Mutating a minibinder against a Leeuwenhoekiella TonB-like protein

The starting design was an 85-residue minibinder, built from beta strands and a helix, that had no reliably predicted position on its target, a TonB-like protein from Leeuwenhoekiella. All structures and effects on binding described here came from a structure prediction model, not from experiments.

Target sequence: MVRNLVLLAFAVWVTGCKDIETKKVSSDTFLKEELKNLNMNEVEEYPSFASCDSIEGQDAVYECFKTELALNFQRQLSAKTIIVESELNDTIWLYLSISDLGDLKIEQTEIPDTIAKQLPQLEAWLKDSLDSLPKIYPAHKRGIPVKTMFKMPIVIQVE

Starting binder sequence: DDDSYDPFELEMKIRFKKSDDSPLTFFYFEFEFKDDNGNKLKVKLELDKEKGEVTIEYEDDNDKDISENFKEFIEKLAEKFKELL

The predicted pose of the binder on its target:
Amino acid sequence: MVRNLVLLAFAVWVTGCKDIETKKVSSDTFLKEELKNLNMNEVEEYPSFASCDSIEGQDAVYECFKTELALNFQRQLSAKTIIVESELNDTIWLYLSISDLGDLKIEQTEIPDTIAKQLPQLEAWLKDSLDSLPKIYPAHKRGIPVKTMFKMPIVIQVE
Amino acid sequence: DDDSYDPFELEMKIRFKKSDDSPLTFFYFEFEFKDDNGNKLKVKLELDKEKGEVTIEYEDDNDKDISENFKEFIEKLAEKFKELL
């Protein structure tokens, strides 16, 4: 938008329109098209914590990341006093995002009514638990940091 | 909407005793690990704070060539679970 405005002393233009934008994009567009043709459309580096740096293989690094995240939730929830009055055995779902800057966020939760009634603070506790996470190295695609989105099940059991 | 979220192939279970207002004493993870040799290994981890025990079980090596990246991952995982005892 802004890049189109200044070049056109020619009045009809004001709009900075089609020909100029097409021309400005052509070389970058061509490079991006070549990258797509190299089958590099998936992330090449998964999100990770520094504690996972010594592990070889991106699949193993990703499992380390998932395990560390789950351990953080467990660690934070185990510090809470939890009292329930009836048996629970159901699954909640967390919908998470990691920005291209490594910021982790719970975008949405799916908490069944059976759990929500007995653990009304659960969502708030899960969101607060993210504050204790170490810095996240974001996912990368061709060396470029990218946003990623993940969903995580947590089974809540009370016997 | 759900298709845009990658599934965590990790199941975390949080267990409470119905009449207990104590913190959690038992923790369980189960997930599948794909090693560099293409083996899909189900891994089960249990933490029991009352016993002071961490147990890691996986399909073992009789018929499989388990790669070094899996062994390294398990060693790191065991270290992390020790911190919870």
């Amino acid at each position: 938008m802004v890049r189109n405005l200044v070049l056109l002393a020619f009045a009809v233009w004001v709009t900075g329109c089609k020909d100029i934008e097409t021309k400005k994009v052509s070389s970058d567009t061509f490079l991006k098209e070549e990258l797509k043709n190299l089958n590099m459309n998936e992330v090449e580096e998964y999100p990770s914590f520094a504690s996972c740096d010594s592990i070889e293989g991106q699949d193993a690094v990703y499992e380390c990341f998932k395990t560390e995240l789950a351990l953080n939730f467990q660690r934070q929830l185990s510090a809470k006093t939890i009292i329930v009055e009836s048996e629970l055995n159901d699954t909640i779902w967390l919908y998470l995002s990691i920005s291209d800057l490594g910021d982790l966020k719970i975008e949405q939760t799916e908490i069944p009514d059976t759990i929500a009634k007995q653990l009304p603070q659960l969502e708030a506790w899960l969101k607060d638990s993210l504050d204790s996470l170490p810095k996240i190295y974001p996912a990368h695609k061709r060396g470029i940091p990218v946003k990623t989105m993940f969903k995580m099940p947590i089974v809540i059991q009370v016997e | 909407d759900d298709d845009s979220y990658d599934p965590f192939e990790l199941e975390m279970k949080i267990r409470f005793k119905k009449s207990d207002d104590s913190p959690l004493t038992f923790f369980y993870f189960e997930f599948e690990f794909k090693d560099d040799n293409g083996n899909k290994l189900k891994v089960k981890l249990e933490l029991d704070k009352e016993k002071g025990e961490v147990t890691i079980e996986y399909e073992d090596d009789n018929d499989k060539d388990i790669s070094e990246n899996f062994k390294e991952f398990i060693e790191k995982l065991a270290e992390k679970f020790k911190e919870l005892l």

Each mutant was made from, and compared with, the current lead, initially the starting design. All mutations were in the binder.

Mutant 1. D2H with F29E ranked worse. The first removed an acid from the N-terminal loop, and the second put one in place of an aromatic ring on strand 2. Neither design docked convincingly, so contacts could not explain the drop.

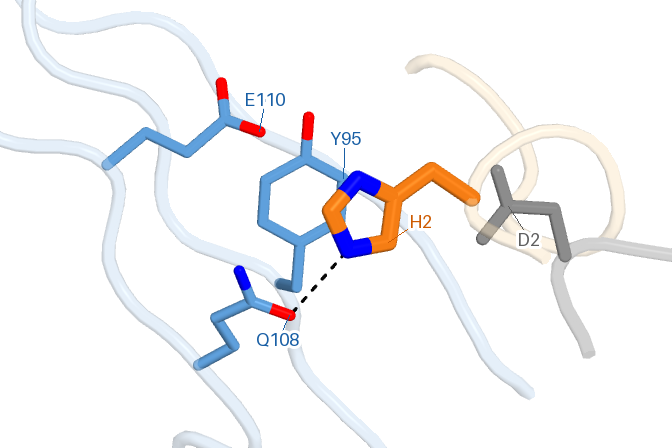
D2H near target Y95, Q108 and E110, with the old binder overlaid on the new pose, the old side chain gray, the new one orange and target residues blue. Only one of the repeated predictions is pictured each time, with dashes for its possible hydrogen bonds; the text follows the consensus of the predictions, so the two can differ.

Mutant 2. F8L with K76Y left the ranking about level. Loop position 8 stayed hydrophobic but lost its ring, while helix position 76 traded a positive charge for a ring. The binder's placement remained uncertain, and neither mutation was kept.

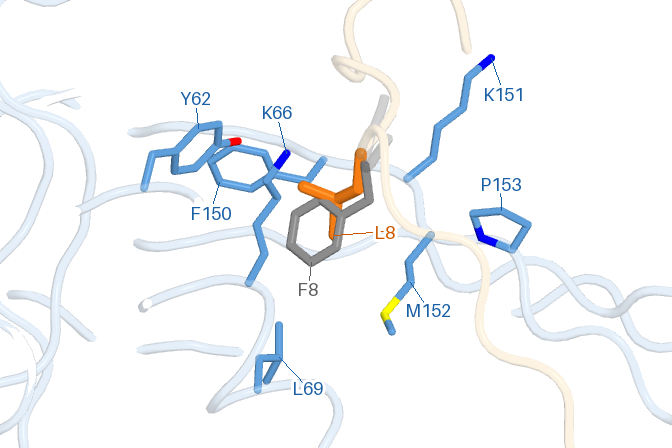
F8L among target K66, L69, F150 and M152.

Mutant 3. Y5F with I14R was expected to hurt. These removed a hydroxyl from the N-terminal loop and replaced a hydrophobic side chain on strand 1 with a long, charged one. No dependable pose emerged to show which mattered.

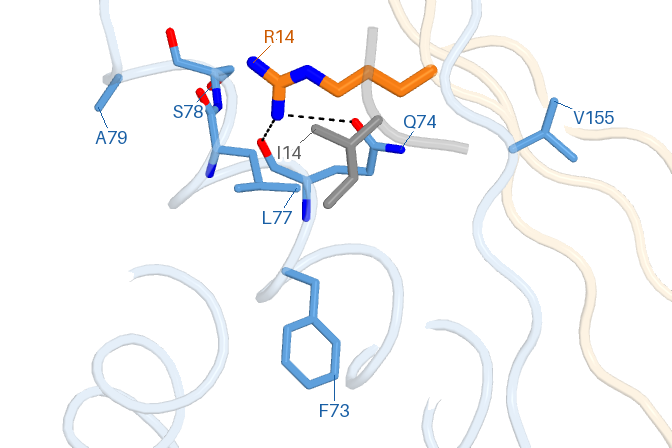
I14R near target F73, Q74 and L77, with the old binder overlaid on the new pose.

Mutant 4. E11I with M12K was predicted to diminish binding. On strand 1, an acid became hydrophobic and its hydrophobic neighbour became basic. Adjacent strand residues point opposite ways, so both faces changed, but the interface stayed unresolved.

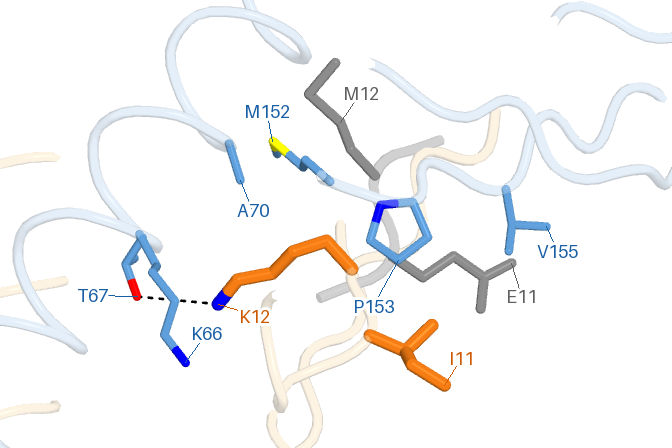
E11I and M12K near target A70, P153 and V155, with the old binder overlaid on the new pose.

Mutant 5. Y5L with L10F ranked below the current lead. The loop lost an aromatic ring and strand 1 gained one, again without trustworthy contacts to interpret.

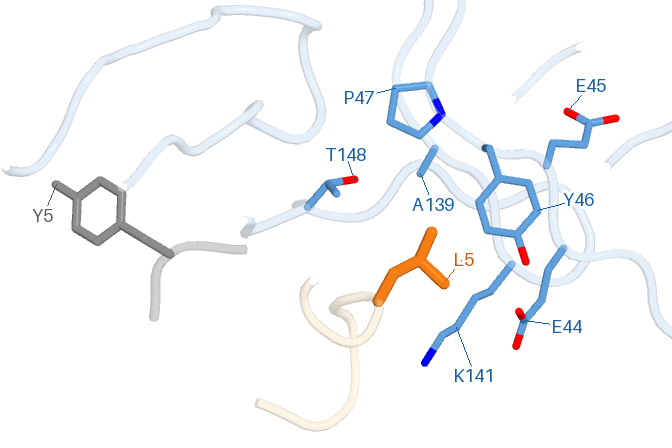
Y5L near target Y46, P47 and T148, with the old binder overlaid on the new pose.

Mutant 6. N69D with F73I made no appreciable difference to the ranking. The helix gained an acid and swapped a ring for a smaller, branched side chain. The binder still found no definite site, and both mutations were dropped.

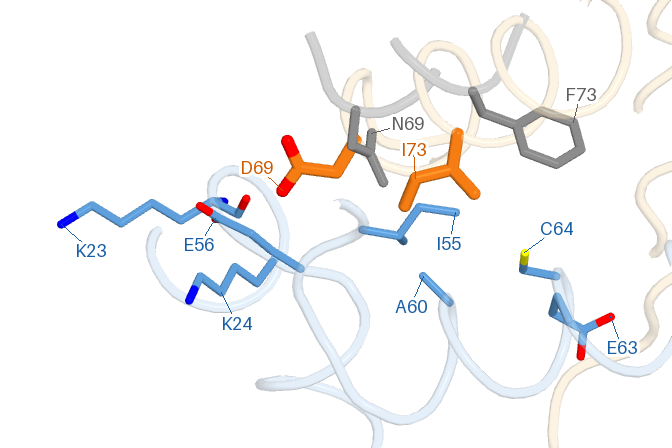
N69D and F73I near target E56, A60, E63 and C64.

Mutant 7. F16R with F81V ranked about the same, although a credible pose appeared. On strand 1, R16 hydrogen-bonded to the backbone of target I82 and paired its own backbone with target Q157. On the helix, V81 touched target L71. Defined contacts alone did not improve the ranking, and the starting design remained the current lead.

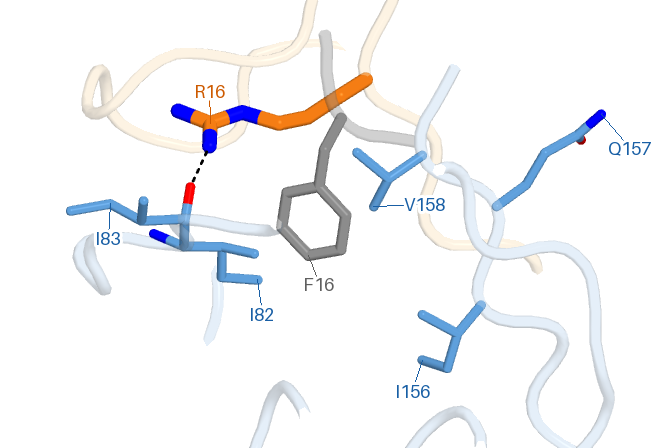
F16R beside target I82, Q157 and V158.

Mutant 8. D1Y with E72R was predicted to leave binding roughly unchanged. Replacing acids at the N-terminus and on the helix made the binder less negative, but did not settle it on the target. Neither was retained.

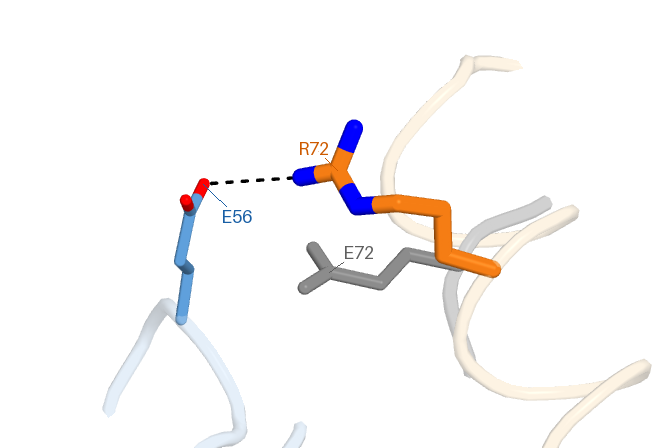
E72R near target E56, with the old binder overlaid on the new pose.

Mutant 9. L24V with F27P was expected to reduce affinity. Valine shortened a loop side chain, while proline removed a ring and a backbone NH from strand 2. Proline may have disturbed that strand, though there was no reliable complex to check against.

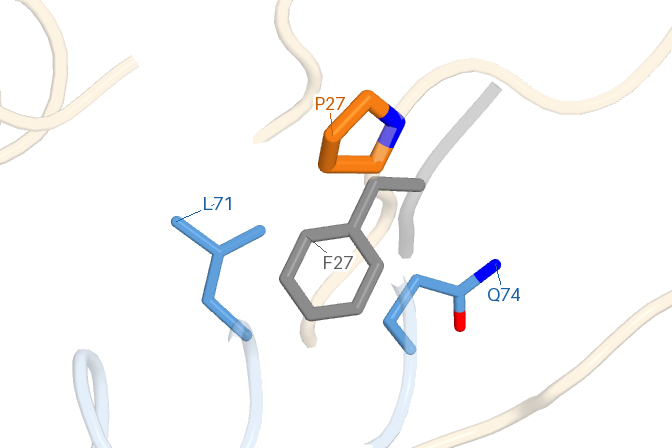
F27P near target L71 and Q74, with the old binder overlaid on the new pose.

Mutant 10. M12I with K17I ranked worse. Both put isoleucine on strand 1, and although this beta-branched residue generally suits strands, the docking stayed ambiguous and the loss unexplained.

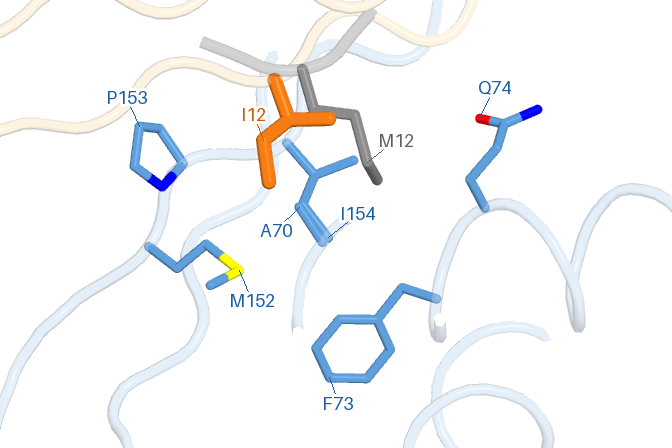
M12I among target A70, F73, Q74 and I154.

Mutant 11. F16L with K80R was predicted to boost binding and became the current lead. The previously unplaced binder now had a defined pose. L16 rested against target V84 and V158 and made backbone hydrogen bonds with target Q157 and E159, joining strand 1 to the target's last strand. On the helix, R80 formed a salt bridge with target E68, despite the positive target R75 nearby. Leucine plausibly suited the two valines while arginine secured the helix, but their contributions were not separated.

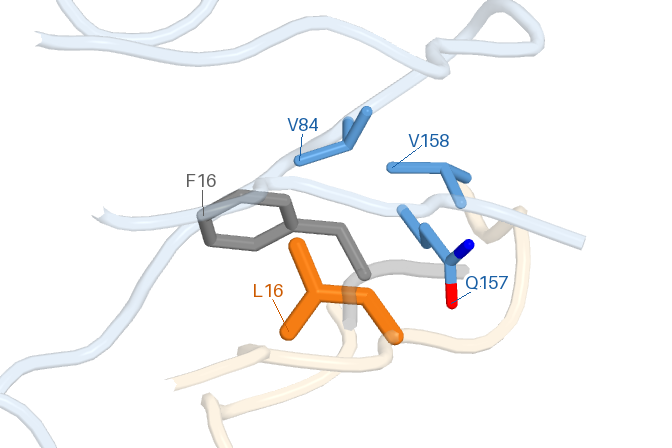
F16L beside target V84, Q157 and V158, with the old binder overlaid on the new pose.

Mutant 12. F8N with K76Y was expected to hurt. In the current lead, F8 nestled among target K66, L69, F150 and M152, while K76 hydrogen-bonded to target S51 and S54 and touched target I55. The mutant lost its well-defined pose. Small, polar asparagine probably suited that largely hydrophobic pocket poorly, although it was not tried alone.

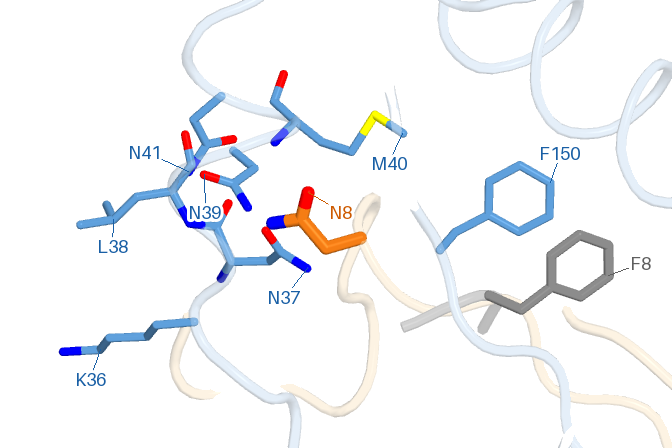
F8N with target L38, M40 and F150, with the mutant overlaid on the earlier design's pose.

Mutant 13. D21P with F27W ranked worse. Loop position 21 still touched target I83, and position 27 on strand 2 still met target Q74, L77 and S78. The pose shifted, however: binder F73 and L77 gained contacts with target T67 and L71, respectively, while binder L47 and L84 lost theirs with target Q74 and L71. The bulkier ring or the stiffer loop may have forced a less favorable fit.

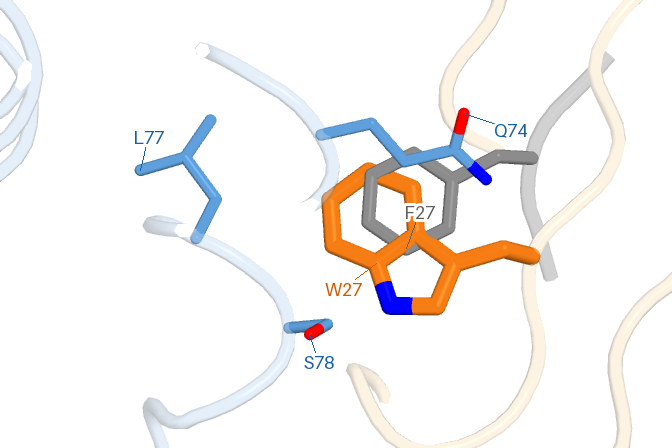
F27W against target Q74, L77 and S78.

Mutant 14. D36R with I74L was predicted to diminish binding sharply. Neither D36 in a loop nor I74 on the helix had consistently touched the target, yet the mutant could no longer be placed reliably. The contacts did not explain this; an effect on the binder's own fold was one possibility.

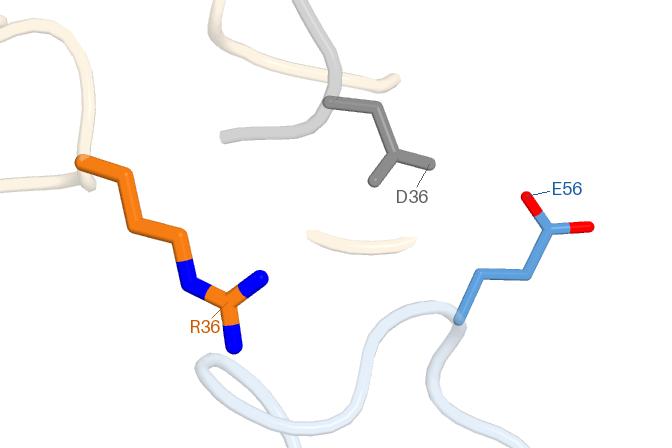
D36R near target E56, with the mutant overlaid on the earlier design's pose.

Mutant 15. S19D with L24P ranked far better, and both loop mutations were carried forward. Their own partners were unchanged: D19 kept the backbone hydrogen bond to target V84, and P24 lay against target L77 and I82 as leucine had. Elsewhere, binder I14 reached target L77 and binder L16 reached target I82, while binder F27 lost target L77 and binder F29 and L47 lost target Q74. Proline restricts the backbone and aspartate often stabilizes turns, so the pair may have preshaped the loop and seated strand 1 better.

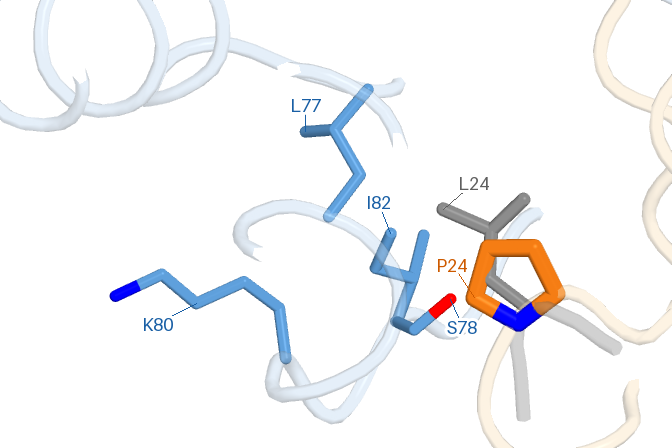
L24P beside target L77, S78, K80 and I82.

Mutant 16. F8N with F26R was expected to reduce affinity greatly. F8 had occupied the pocket around target L69, F150 and M152, whereas F26 on strand 2 had no persistent target partner. Once more the pose became uncertain. Emptying the pocket probably contributed, and a charge at 26 may also have unsettled the binder's fold.

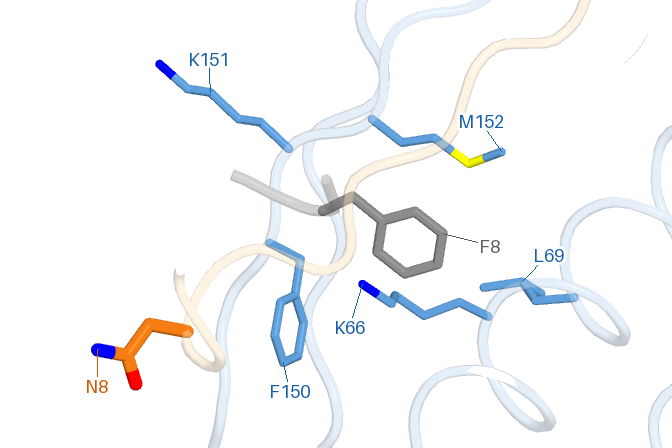
F8N among target K66, L69, F150 and M152, with the mutant overlaid on the earlier design's pose.

Mutant 17. F73I with K76Y, both on the helix, ranked worse. F73 had covered target E63 and C64, but I73 met target A60 instead. Y76 kept lysine's contacts with target I55 and C64, added target T67, and hydrogen-bonded to target E68 instead of the backbone of target S51. Strand contacts also rearranged, with binder M12 losing target A70 and binder F33 losing target A60. Losing the ring at 73 may have mattered more here than in the undocked mutant 6.

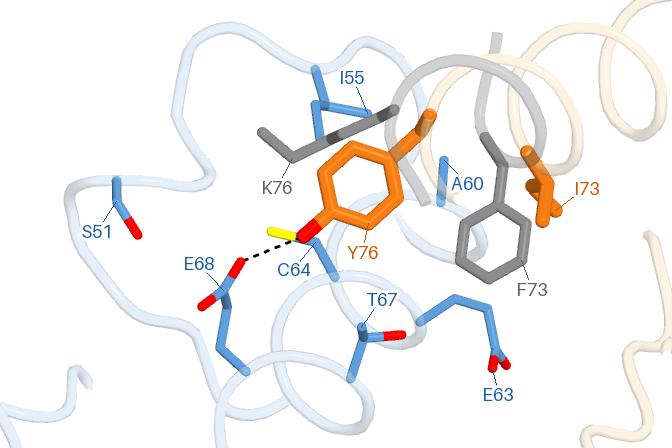
F73I and K76Y near target I55, A60, E63, C64 and E68.

Mutant 18. E11M with K76Y was expected to enhance affinity and became the current lead. On strand 1, E11 had touched target V155; M11 spanned both P153 and V155, a nonpolar patch that likely suited methionine better than an acid. Y76 again lay against target I55 and C64 and exchanged the hydrogen bond to target S51 for one to E68. Binder F29 regained target Q74, while binder L16 and F31 lost target I82 and T67, respectively, and binder D36 no longer sat near the like-charged target E56. Since mutant 17 shared K76Y and the same parent, the difference came from adding M11, keeping F73, or both.

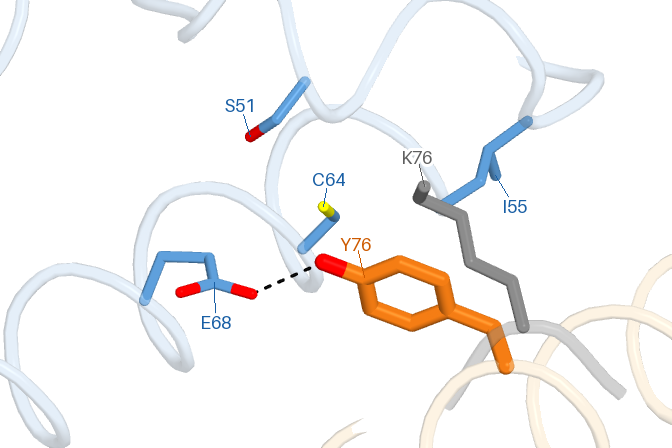
K76Y beside target S51, I55, C64 and E68.

The best design overall was mutant 18, which carried E11M, F16L, S19D, L24P, K76Y and K80R. It ranked far better than the start and had a confidently predicted interface.

Final binder sequence: DDDSYDPFELMMKIRLKKDDDSPPTFFYFEFEFKDDNGNKLKVKLELDKEKGEVTIEYEDDNDKDISENFKEFIEYLAERFKELL

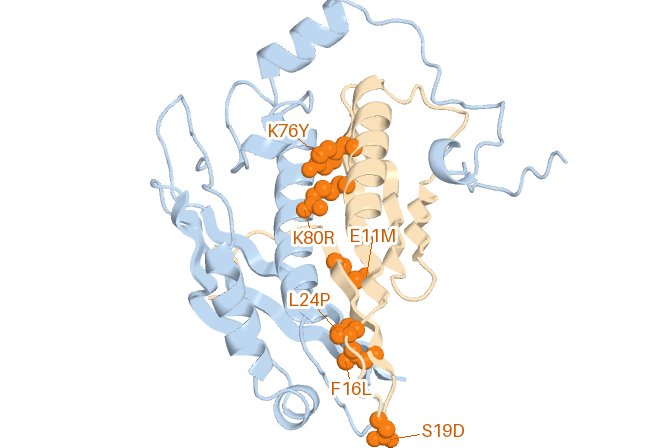
The final complex, with the target pale blue, the binder pale orange and side chains that differ from the start as orange spheres.

The predictions favored a binder that paired its backbone with the target's last strand, from M149 to E159, and lined that pairing with hydrophobic side chains. That meant an aromatic F8 in the pocket by target L69 and F150, M11 over target P153 and V155, M12 and I14 against target I154, and L16 on target V158. They also favored D19 and P24 together in the loop running alongside target I82 to V84.

Along the target's helix, the preferred design used aromatic F27, F29 and F73, a tyrosine at 76 able to both pack and hydrogen-bond, and a positive R80 opposite target E68.

The predictions disfavored mutants containing asparagine at binder position 8, charges at 12, 14, 26 or 29, proline or tryptophan at 27, or D36R with I74L. Every mutation arrived with a partner, so these preferences were firmer for the pairs than for any single residue.